Editing a nanobody against ribonuclease VapC

Target, ribonuclease VapC from Verrucomicrobiota: MTLIDTSAWIEFFRRKGDPAIKQWVARLISAGEAAYCCPVGFELKVGARPQELSAIETGLSFATRLPVEPAIWDAAADRHRHLKQKGITVPSSDLLIALTAVQFRASLLCRDQHFELIRANTDLPELRIDYR

Starting nanobody: QVQLVESVGGLVQPGDSLRLSCAASGPISSKYVFAWFRQVPGKEREFVSHIIFADIALYADSVEGRFTISRDSAKRTVYLQMNTLAPEDTAAYYCAATGPGRRNLFRAKNYKSWGQGTLVTVSS

The predicted pose of the binder on its target:
């Protein structure tokens, strides 16, 4: 199972998105192995133009929606404070996404480097990153 | 309820091309996945190709580069263009469809709507 980050979903939905990402996400969907978590769904819908919402909702309907358990919110807050003490800034949603991927033993497909910073600086060696 | 009707297949020679069509009726949208499967007697239906999100096509390794799936939403029709046909492509070809939802789309059992099938024979 692969948790797909917002950055990779954006490439999949864009008309001129990276063809390799489109094919990779399509293969994950077709195998029944695509997943997203609630923060990813929120980011996609907030950032969408009105005409894009139907396509996003259709695409996400083929993926597993992973819950973010209450304990993950507390763990994400603690790790955000730890990163801040080191002078490292990442979006709060990326911590929720990373911890959810670890909880479900999912690989994380992404296109930004925030997740490598999180893994390296918050003791998450089990976070499996597929950076594209 | 989605209904599917395949075009007539045919008898062709090795190296020939053939295009199959599948006319779809009922409530169809960009949410539907359309697929082609094929079956040789005594074997299970095997995945050939599917098209998702109206324009993203995936193929079985055995047909990639030779076959092309396409969809014309205005005509409510799905096509399978089969080039460079070989005797091993001889089979009954089936059009299939399913709505949105999490499932393994390479598996025939996960498709809810089926055509009657059409025979394609490539002479040896």
């Amino acid at each position: 199972m692969t948790l797909i980050d917002t950055s990779a979903w954006i490439e999949f939905f864009r008309r001129k998105g990276d063809p390799a990402i489109k094919q990779w996400v399509a293969r994950l969907i077709s195998a029944g192995e695509a997943a997203y978590c609630c923060p990813v769904g929120f980011e996609l819908k907030v950032g969408a133009r009105p005409q894009e919402l139907s396509a996003i909702e259709t695409g996400l309907s083929f993926a597993t929606r992973l819950p973010v358990e209450p304990a993950i919110w507390d763990a994400a807050a603690d790790r955000h404070r730890h990163l801040k003490q080191k002078g490292i800034t990442v979006p709060s949603s990326d911590l929720l996404i990373a911890l959810t991927a670890v909880q479900f033993r999912a690989s994380l497909l992404c296109r930004d480097q925030h997740f490598e910073l999180i893994r390296a600086n918050t003791d998450l060696p089990e976070l499996r990153i597929d950076y594209r | 309820q989605v209904q599917l009707v395949e075009s007539v297949g045919g008898l062709v020679q090795p190296g020939d091309s053939l295009r199959l069509s599948c006319a779809a009726s009922g409530p169809i949208s960009s949410k539907y996945v359309f697929a082609w499967f094929r079956q040789v007697p005594g074997k299970e239906r095997e995945f050939v190709s599917h098209i998702i999100f109206a324009d993203i096509a995936l193929y079985a390794d055995s047909v990639e580069g030779r076959f092309t799936i396409s969809r014309d939403s205005a005509k409510r029709t799905v096509y399978l263009q089969m080039n460079t046909l070989a005797p091993e492509d001889t089979a009954a070809y089936y059009c299939a469809a399913t709505g949105p939802g999490r499932r393994n789309l390479f598996r025939a059992k996960n498709y809810k709507s089926w055509g009657q099938g059409t025979l394609v024979t490539v002479s040896s």

The site is largely helical. The nanobody's CDR2 loop lies against target Phe12, Ala26 and Ile29, CDR3 covers target Ser30 and Ala31, and all three loops reach target Phe62. Numbering is sequential along each chain, with no antibody scheme. All structures and outcomes here are computed, and none is measured. Each variant edits the template, meaning the best nanobody so far, and every contact described is with a target residue.

1. Imagine proline in place of Asn104, a CDR3 residue resting on target Ala31. How would affinity compare? It is predicted to be lower, so the template stays. Proline still meets Ala31, but binder Phe53 loses target Phe62. The rigid ring may shift how the nanobody sits.

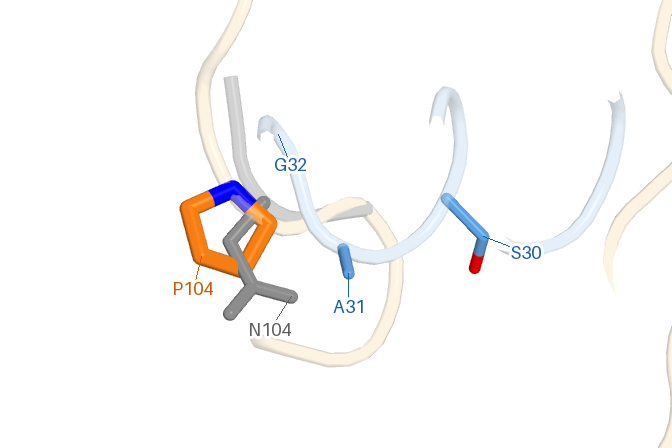
Proline (orange) in place of Asn104 (gray), with target Ser30, Ala31 and Gly32 (blue). In every panel, a dashed line is a polar contact in that particular model; a bond that most other predictions lack is treated as absent in the text.

2. With glycine in place of Arg103, which only grazes target Ile29 through Gly32 and Phe62, would the nanobody lose grip? No, its modelled grip stays about the same, and the template is kept. Glycine retains these light contacts except Phe62, suggesting that the arginine side chain contributes little.

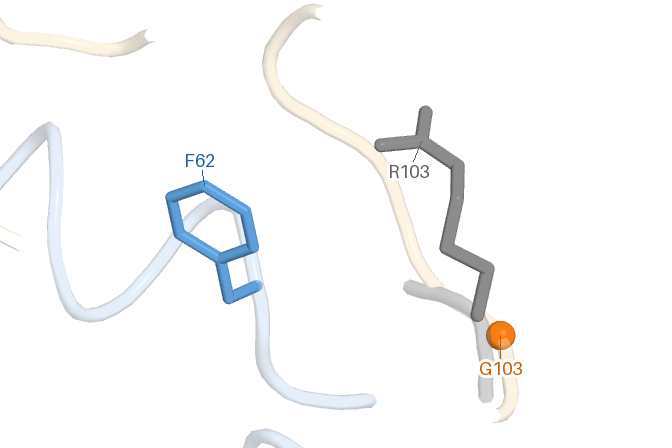
Glycine in place of Arg103, with target Phe62.

3. A variant has threonine in place of His50, which hydrogen-bonds to target Ser30, and isoleucine in place of Pro100, which rests on target Phe62. Is it true that it binds more poorly? Yes, far more poorly in the prediction, and it is dropped. Thr50 hardly reaches Ser30, while Ile100 meets Ser61 and Phe62. The missing hydrogen bond, the added bulk or both could be responsible.

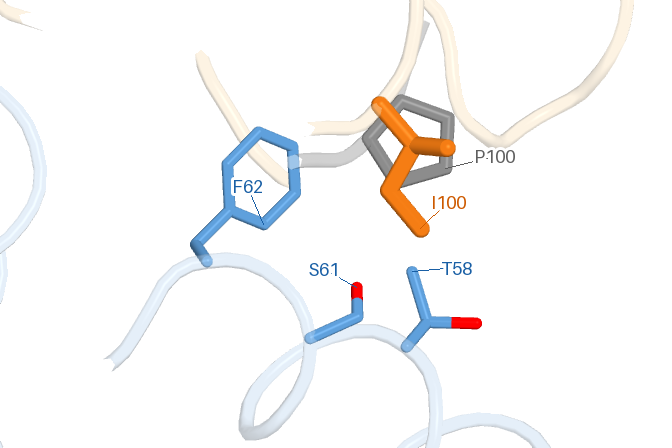
Isoleucine in place of Pro100, with target Thr58, Ser61 and Phe62.

4. Suppose the template acquires isoleucine in place of Phe53, which sits among target Phe12, Ile29, Thr58, Gly59 and Phe62. Which way would binding move? Upward, by prediction, and this variant becomes the template. Ile53 keeps all those contacts but Ile29, and binder Ile56 gains target Lys22 and Ala26. A smaller hydrophobic side chain may let CDR2 settle closer.

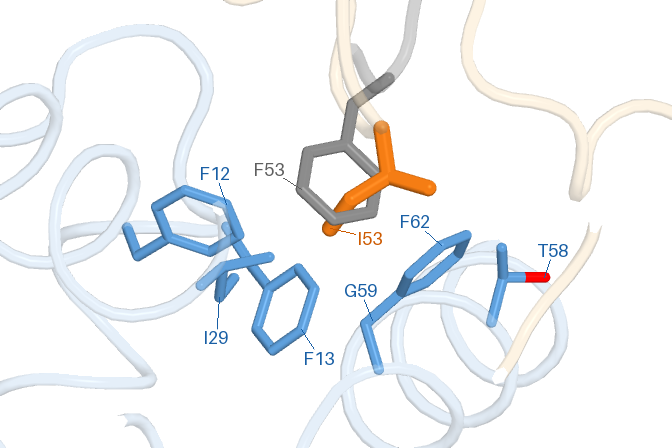
Isoleucine in place of Phe53, with target Phe12, Ile29, Thr58, Gly59 and Phe62.

5. What is the verdict on phenylalanine in place of both Ile56, which touches target Phe12, Lys22 and Ala26, and Tyr111, which has no lasting contact? Unfavorable, with weaker predicted binding, so neither edit is kept. Phe56 adds target Gln23, and Phe111 still makes no lasting contact. The contacts do not explain the decline, and neither edit can be singled out.

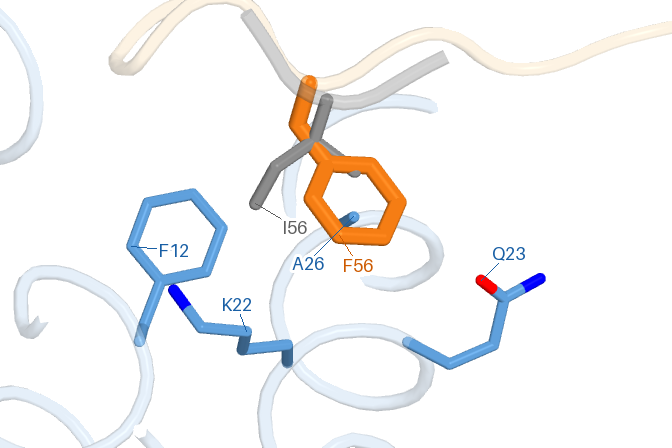
Phenylalanine in place of Ile56, with target Phe12, Lys22, Gln23 and Ala26.

6. Picture leucine in place of Ile53, which contacts target Phe12, Thr58, Gly59 and Phe62, and alanine in place of Leu105, which lies against target Ser30 and shares a backbone hydrogen bond with it. How would affinity compare? Computed affinity is lower, and the template stands. Both positions keep their contacts, but binder His50 no longer packs against Ser30, and binder Ile56 loses Lys22 and Ala26. Either change of shape might unsettle CDR2.

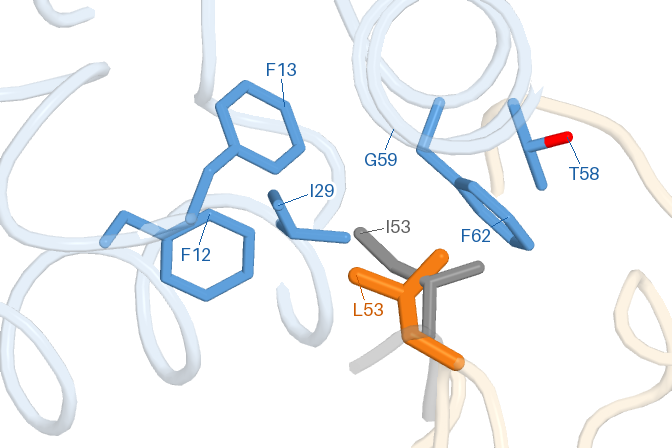
Leucine in place of Ile53, with target Phe12, Thr58, Gly59 and Phe62.

7. Take phenylalanine in place of Leu58, which lies on target Ala26 and Arg27, and asparagine in place of Gly101, whose backbone hydrogen-bonds to that of target Ser61. Would the grip loosen? No, it is predicted to tighten, and both edits enter the template. Phe58 adds target Gln23 and Ser30, while Asn101 loses the bond and only skims Ser61 and Phe62. The ring's wider coverage of the helix may help, though the edits are not separated.

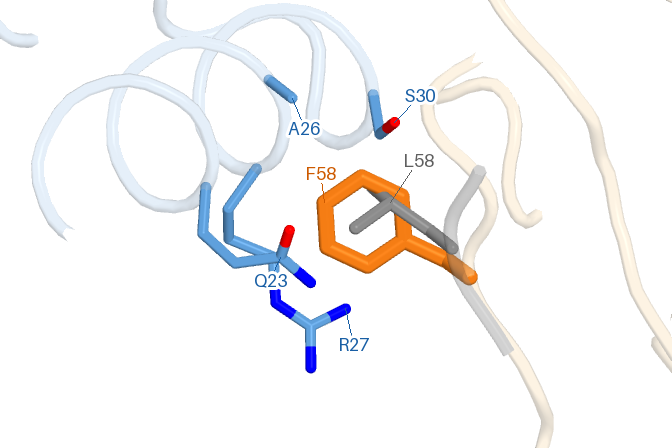
Phenylalanine in place of Leu58, with target Gln23, Ala26, Arg27 and Ser30.

8. Consider proline in place of Asn104, beside target Ala31, with tryptophan in place of Phe106, against target Ser30 and Ala31. Would a colleague be justified in expecting poorer binding? Yes, modelled binding is far poorer, and the template stays. Both new residues keep those contacts, but binder Ile56, Phe58 and Arg102 lose target Lys22, Gln23 and Thr64 respectively. Proline is unfavorable alone in variant 1, and tryptophan's bulk may add strain.

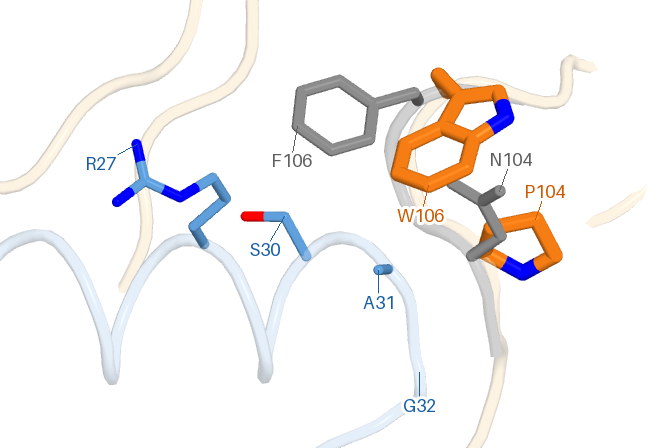
Tryptophan in place of Phe106 and proline in place of Asn104, with target Arg27, Ser30, Ala31 and Gly32.

9. Where would binding move with glycine in place of Pro100, which now touches target Ser61 and Phe62, and proline in place of Asn104, which touches target Ala31? Downward, by prediction, so neither is adopted. Gly100 only brushes its neighbors, Pro104 keeps Ala31, and binder Phe58 loses Gln23. Variant 1 makes Pro104 a likely contributor.

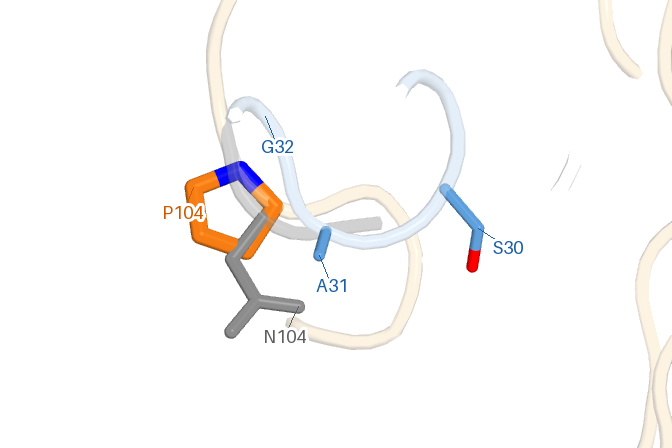
Proline in place of Asn104, with target Ser30, Ala31 and Gly32.

10. What is the verdict on valine in place of Ile53, set against target Phe12, Thr58, Gly59 and Phe62, plus methionine in place of Pro100, on target Ser61 and Phe62? Predicted binding is much weaker, and the template holds. Val53 loses Thr58 and Gly59, while Met100 and binder Leu105 both lose Phe62. Valine may be too short, and methionine too long to fit neatly.

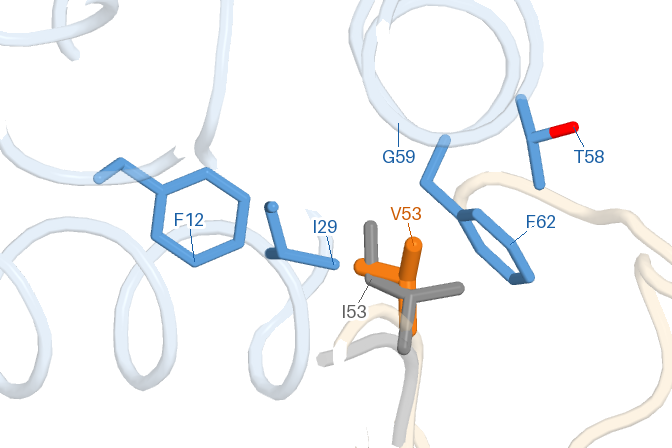
Valine in place of Ile53, with target Phe12, Ile29, Thr58, Gly59 and Phe62.

11. Imagine glutamine in place of both Val33, which meets target Phe62 from CDR1, and Ile56, which meets target Phe12, Lys22 and Ala26. How would affinity compare? It is computed to be far lower, and the variant is set aside. Gln33 still reaches Phe62, but Gln56 keeps only Ala26. Polar amides probably make poor partners for the target's aromatic rings.

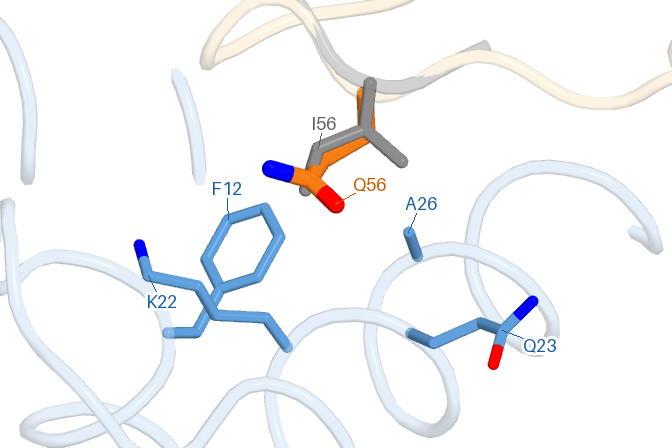
Glutamine in place of Ile56, with target Phe12, Lys22, Gln23 and Ala26.

12. Would the nanobody lose grip with lysine in place of Arg102, which runs along target Phe62, Ala63 and Thr64, and glutamine in place of Phe106, which covers target Ser30 and Ala31? Yes, its modelled grip loosens greatly, and the template remains. Lys102 merely grazes Ser61 and Phe62, and Gln106 hydrogen-bonds to Ser30 but leaves Ala31. The new bond apparently cannot make up for the packing of the flat guanidinium group and aromatic ring.

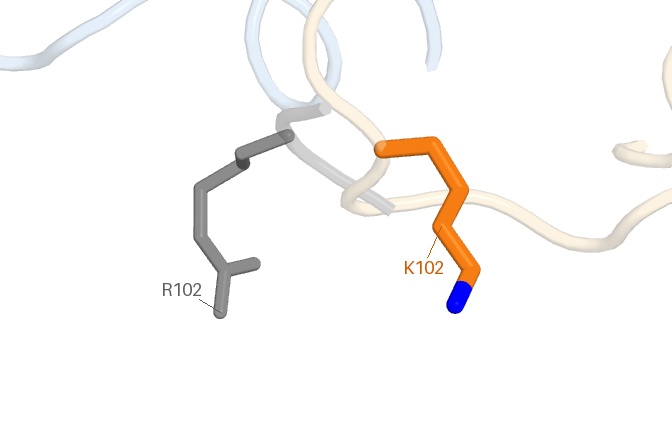
Lysine in place of Arg102, with the old binder laid onto the new pose and no target residue near enough to draw.

13. Is it true that tyrosine in place of Pro100, next to target Ser61 and Phe62, weakens binding? In the prediction it does, so proline stays. Tyr100 presses on target Ile29 and Phe62 and hydrogen-bonds to their backbones, but binder Val33 loses Phe62 and binder His50 stops packing against Ser30. The large ring seems to gain contacts at its neighbors' expense.

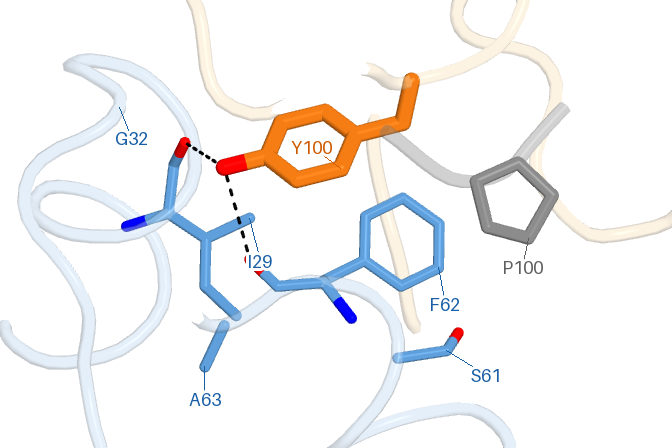
Tyrosine in place of Pro100, with target Ile29, Gly32, Ser61, Phe62 and Ala63.

14. If the only edit is glycine in place of Pro100, against the same target Ser61 and Phe62, which way would binding move? Predicted binding stays about flat, and the template is unchanged. Glycine makes only faint contact with them, while binder Ala54 gains target Phe12. Proline's packing looks dispensable, which points to Pro104 as the liability in variant 9.

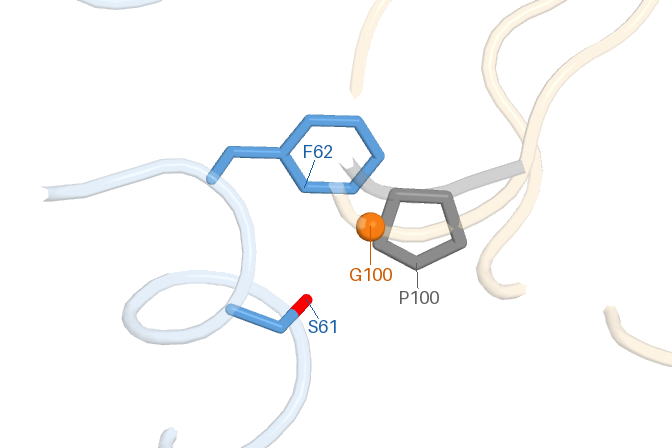
Glycine in place of Pro100, with target Ser61 and Phe62.

15. What is the verdict on arginine in place of Ile52, which lies on target Ala26 and Ile29, with histidine in place of Leu105, which contacts target Ser30 and Phe62? Strongly unfavorable for computed binding, so both are discarded. Arg52 loses Ala26 and hydrogen-bonds to Ser30. His105 keeps the backbone bond to Ser30 but no longer packs against it, and binder Ile53 loses Phe12 and Gly59. These enclosed positions probably tolerate polar groups poorly.

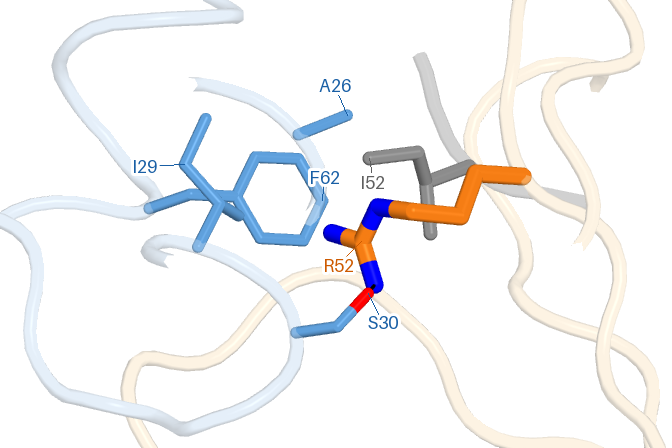
Arginine in place of Ile52, with target Ala26, Ile29, Ser30 and Phe62.

16. Picture threonine in place of both Ala57, which skims target Gln23, and Asn101, which skims target Ser61 and Phe62. How would affinity compare? It is predicted to be comparable, and the template is retained. Thr57 has no lasting contact and Thr101 stays as loosely engaged as before, so both side chains appear peripheral.

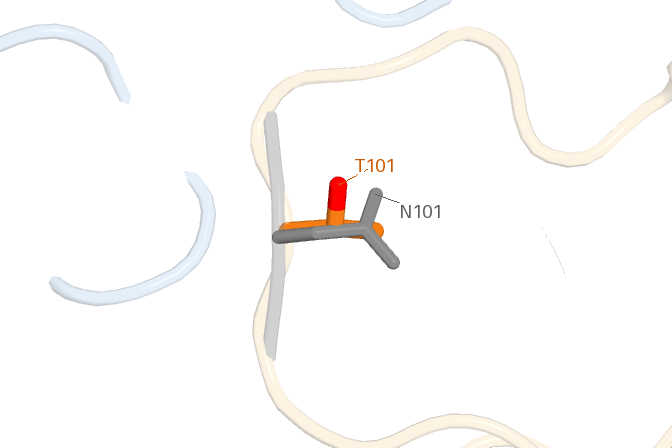
Threonine in place of Asn101, with no target residue near enough to draw.

17. With leucine in place of Ala54, which just reaches target Phe12, and phenylalanine in place of Ile56, on target Phe12, Lys22 and Ala26, would the grip loosen? No, it is expected to tighten, and both edits are carried forward. Leu54 nestles against target Phe12 and Phe13, Phe56 keeps isoleucine's contacts, and binder Ile53 gains Ile29. Since Phe56 also appears in the unfavorable variant 5, the benefit may come from leucine covering the aromatic patch, or from the pair together.

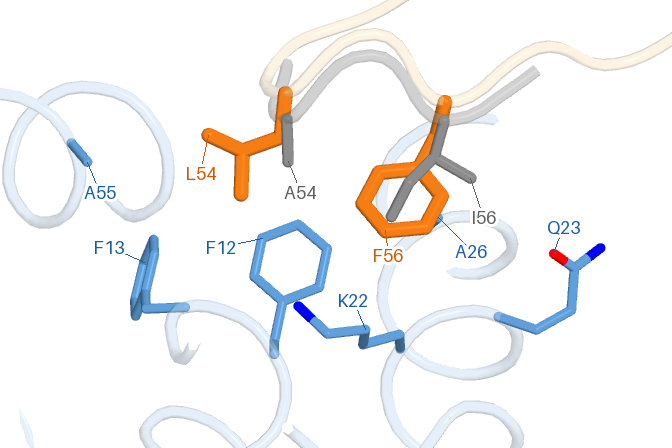
Leucine in place of Ala54 and phenylalanine in place of Ile56, with target Phe12, Phe13, Lys22, Gln23 and Ala26.

The best design overall carries Ile53, Leu54, Phe56, Phe58 and Asn101. It is predicted to bind far better than the starting nanobody, with a confidently modelled interface.

Final nanobody: QVQLVESVGGLVQPGDSLRLSCAASGPISSKYVFAWFRQVPGKEREFVSHIIILDFAFYADSVEGRFTISRDSAKRTVYLQMNTLAPEDTAAYYCAATGPNRRNLFRAKNYKSWGQGTLVTVSS

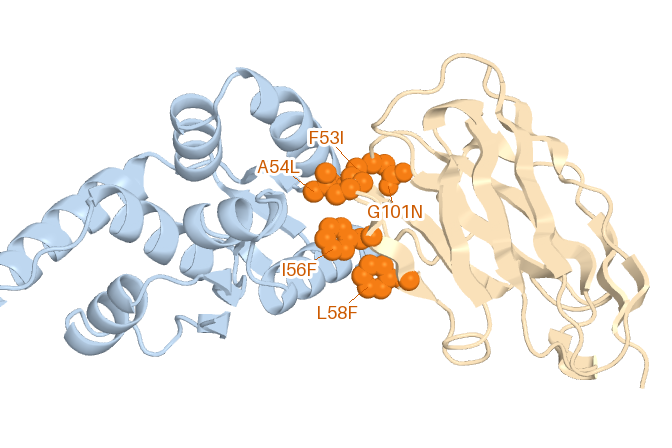
The final complex, with the target pale blue, the nanobody pale orange and side chains that differ from the start as orange spheres.

The predictions favor a hydrophobic CDR2 fitted to the target's helices. Binder position 53, between target Phe12 and Phe62, does better with isoleucine than phenylalanine. Paired edits support binder Leu54 with Phe56 around target Phe12, and binder Phe58 along the target helix from Gln23 to Ser30.

The favored design also retains binder Val33 and Arg102 against target Phe62, binder Ile52 on target Ala26 and Ile29, and binder Phe106 over target Ser30 and Ala31. Binder His50 and the backbone of binder Leu105 supply hydrogen bonds to target Ser30. These positions are edited only in pairs, so their individual importance is uncertain.

Binder positions 57, 101 and 103 appear tolerant. The predictions argue against proline at 104, bulky side chains at 100, and polar replacements for the hydrophobic contact residues, even when they bring a new hydrogen bond.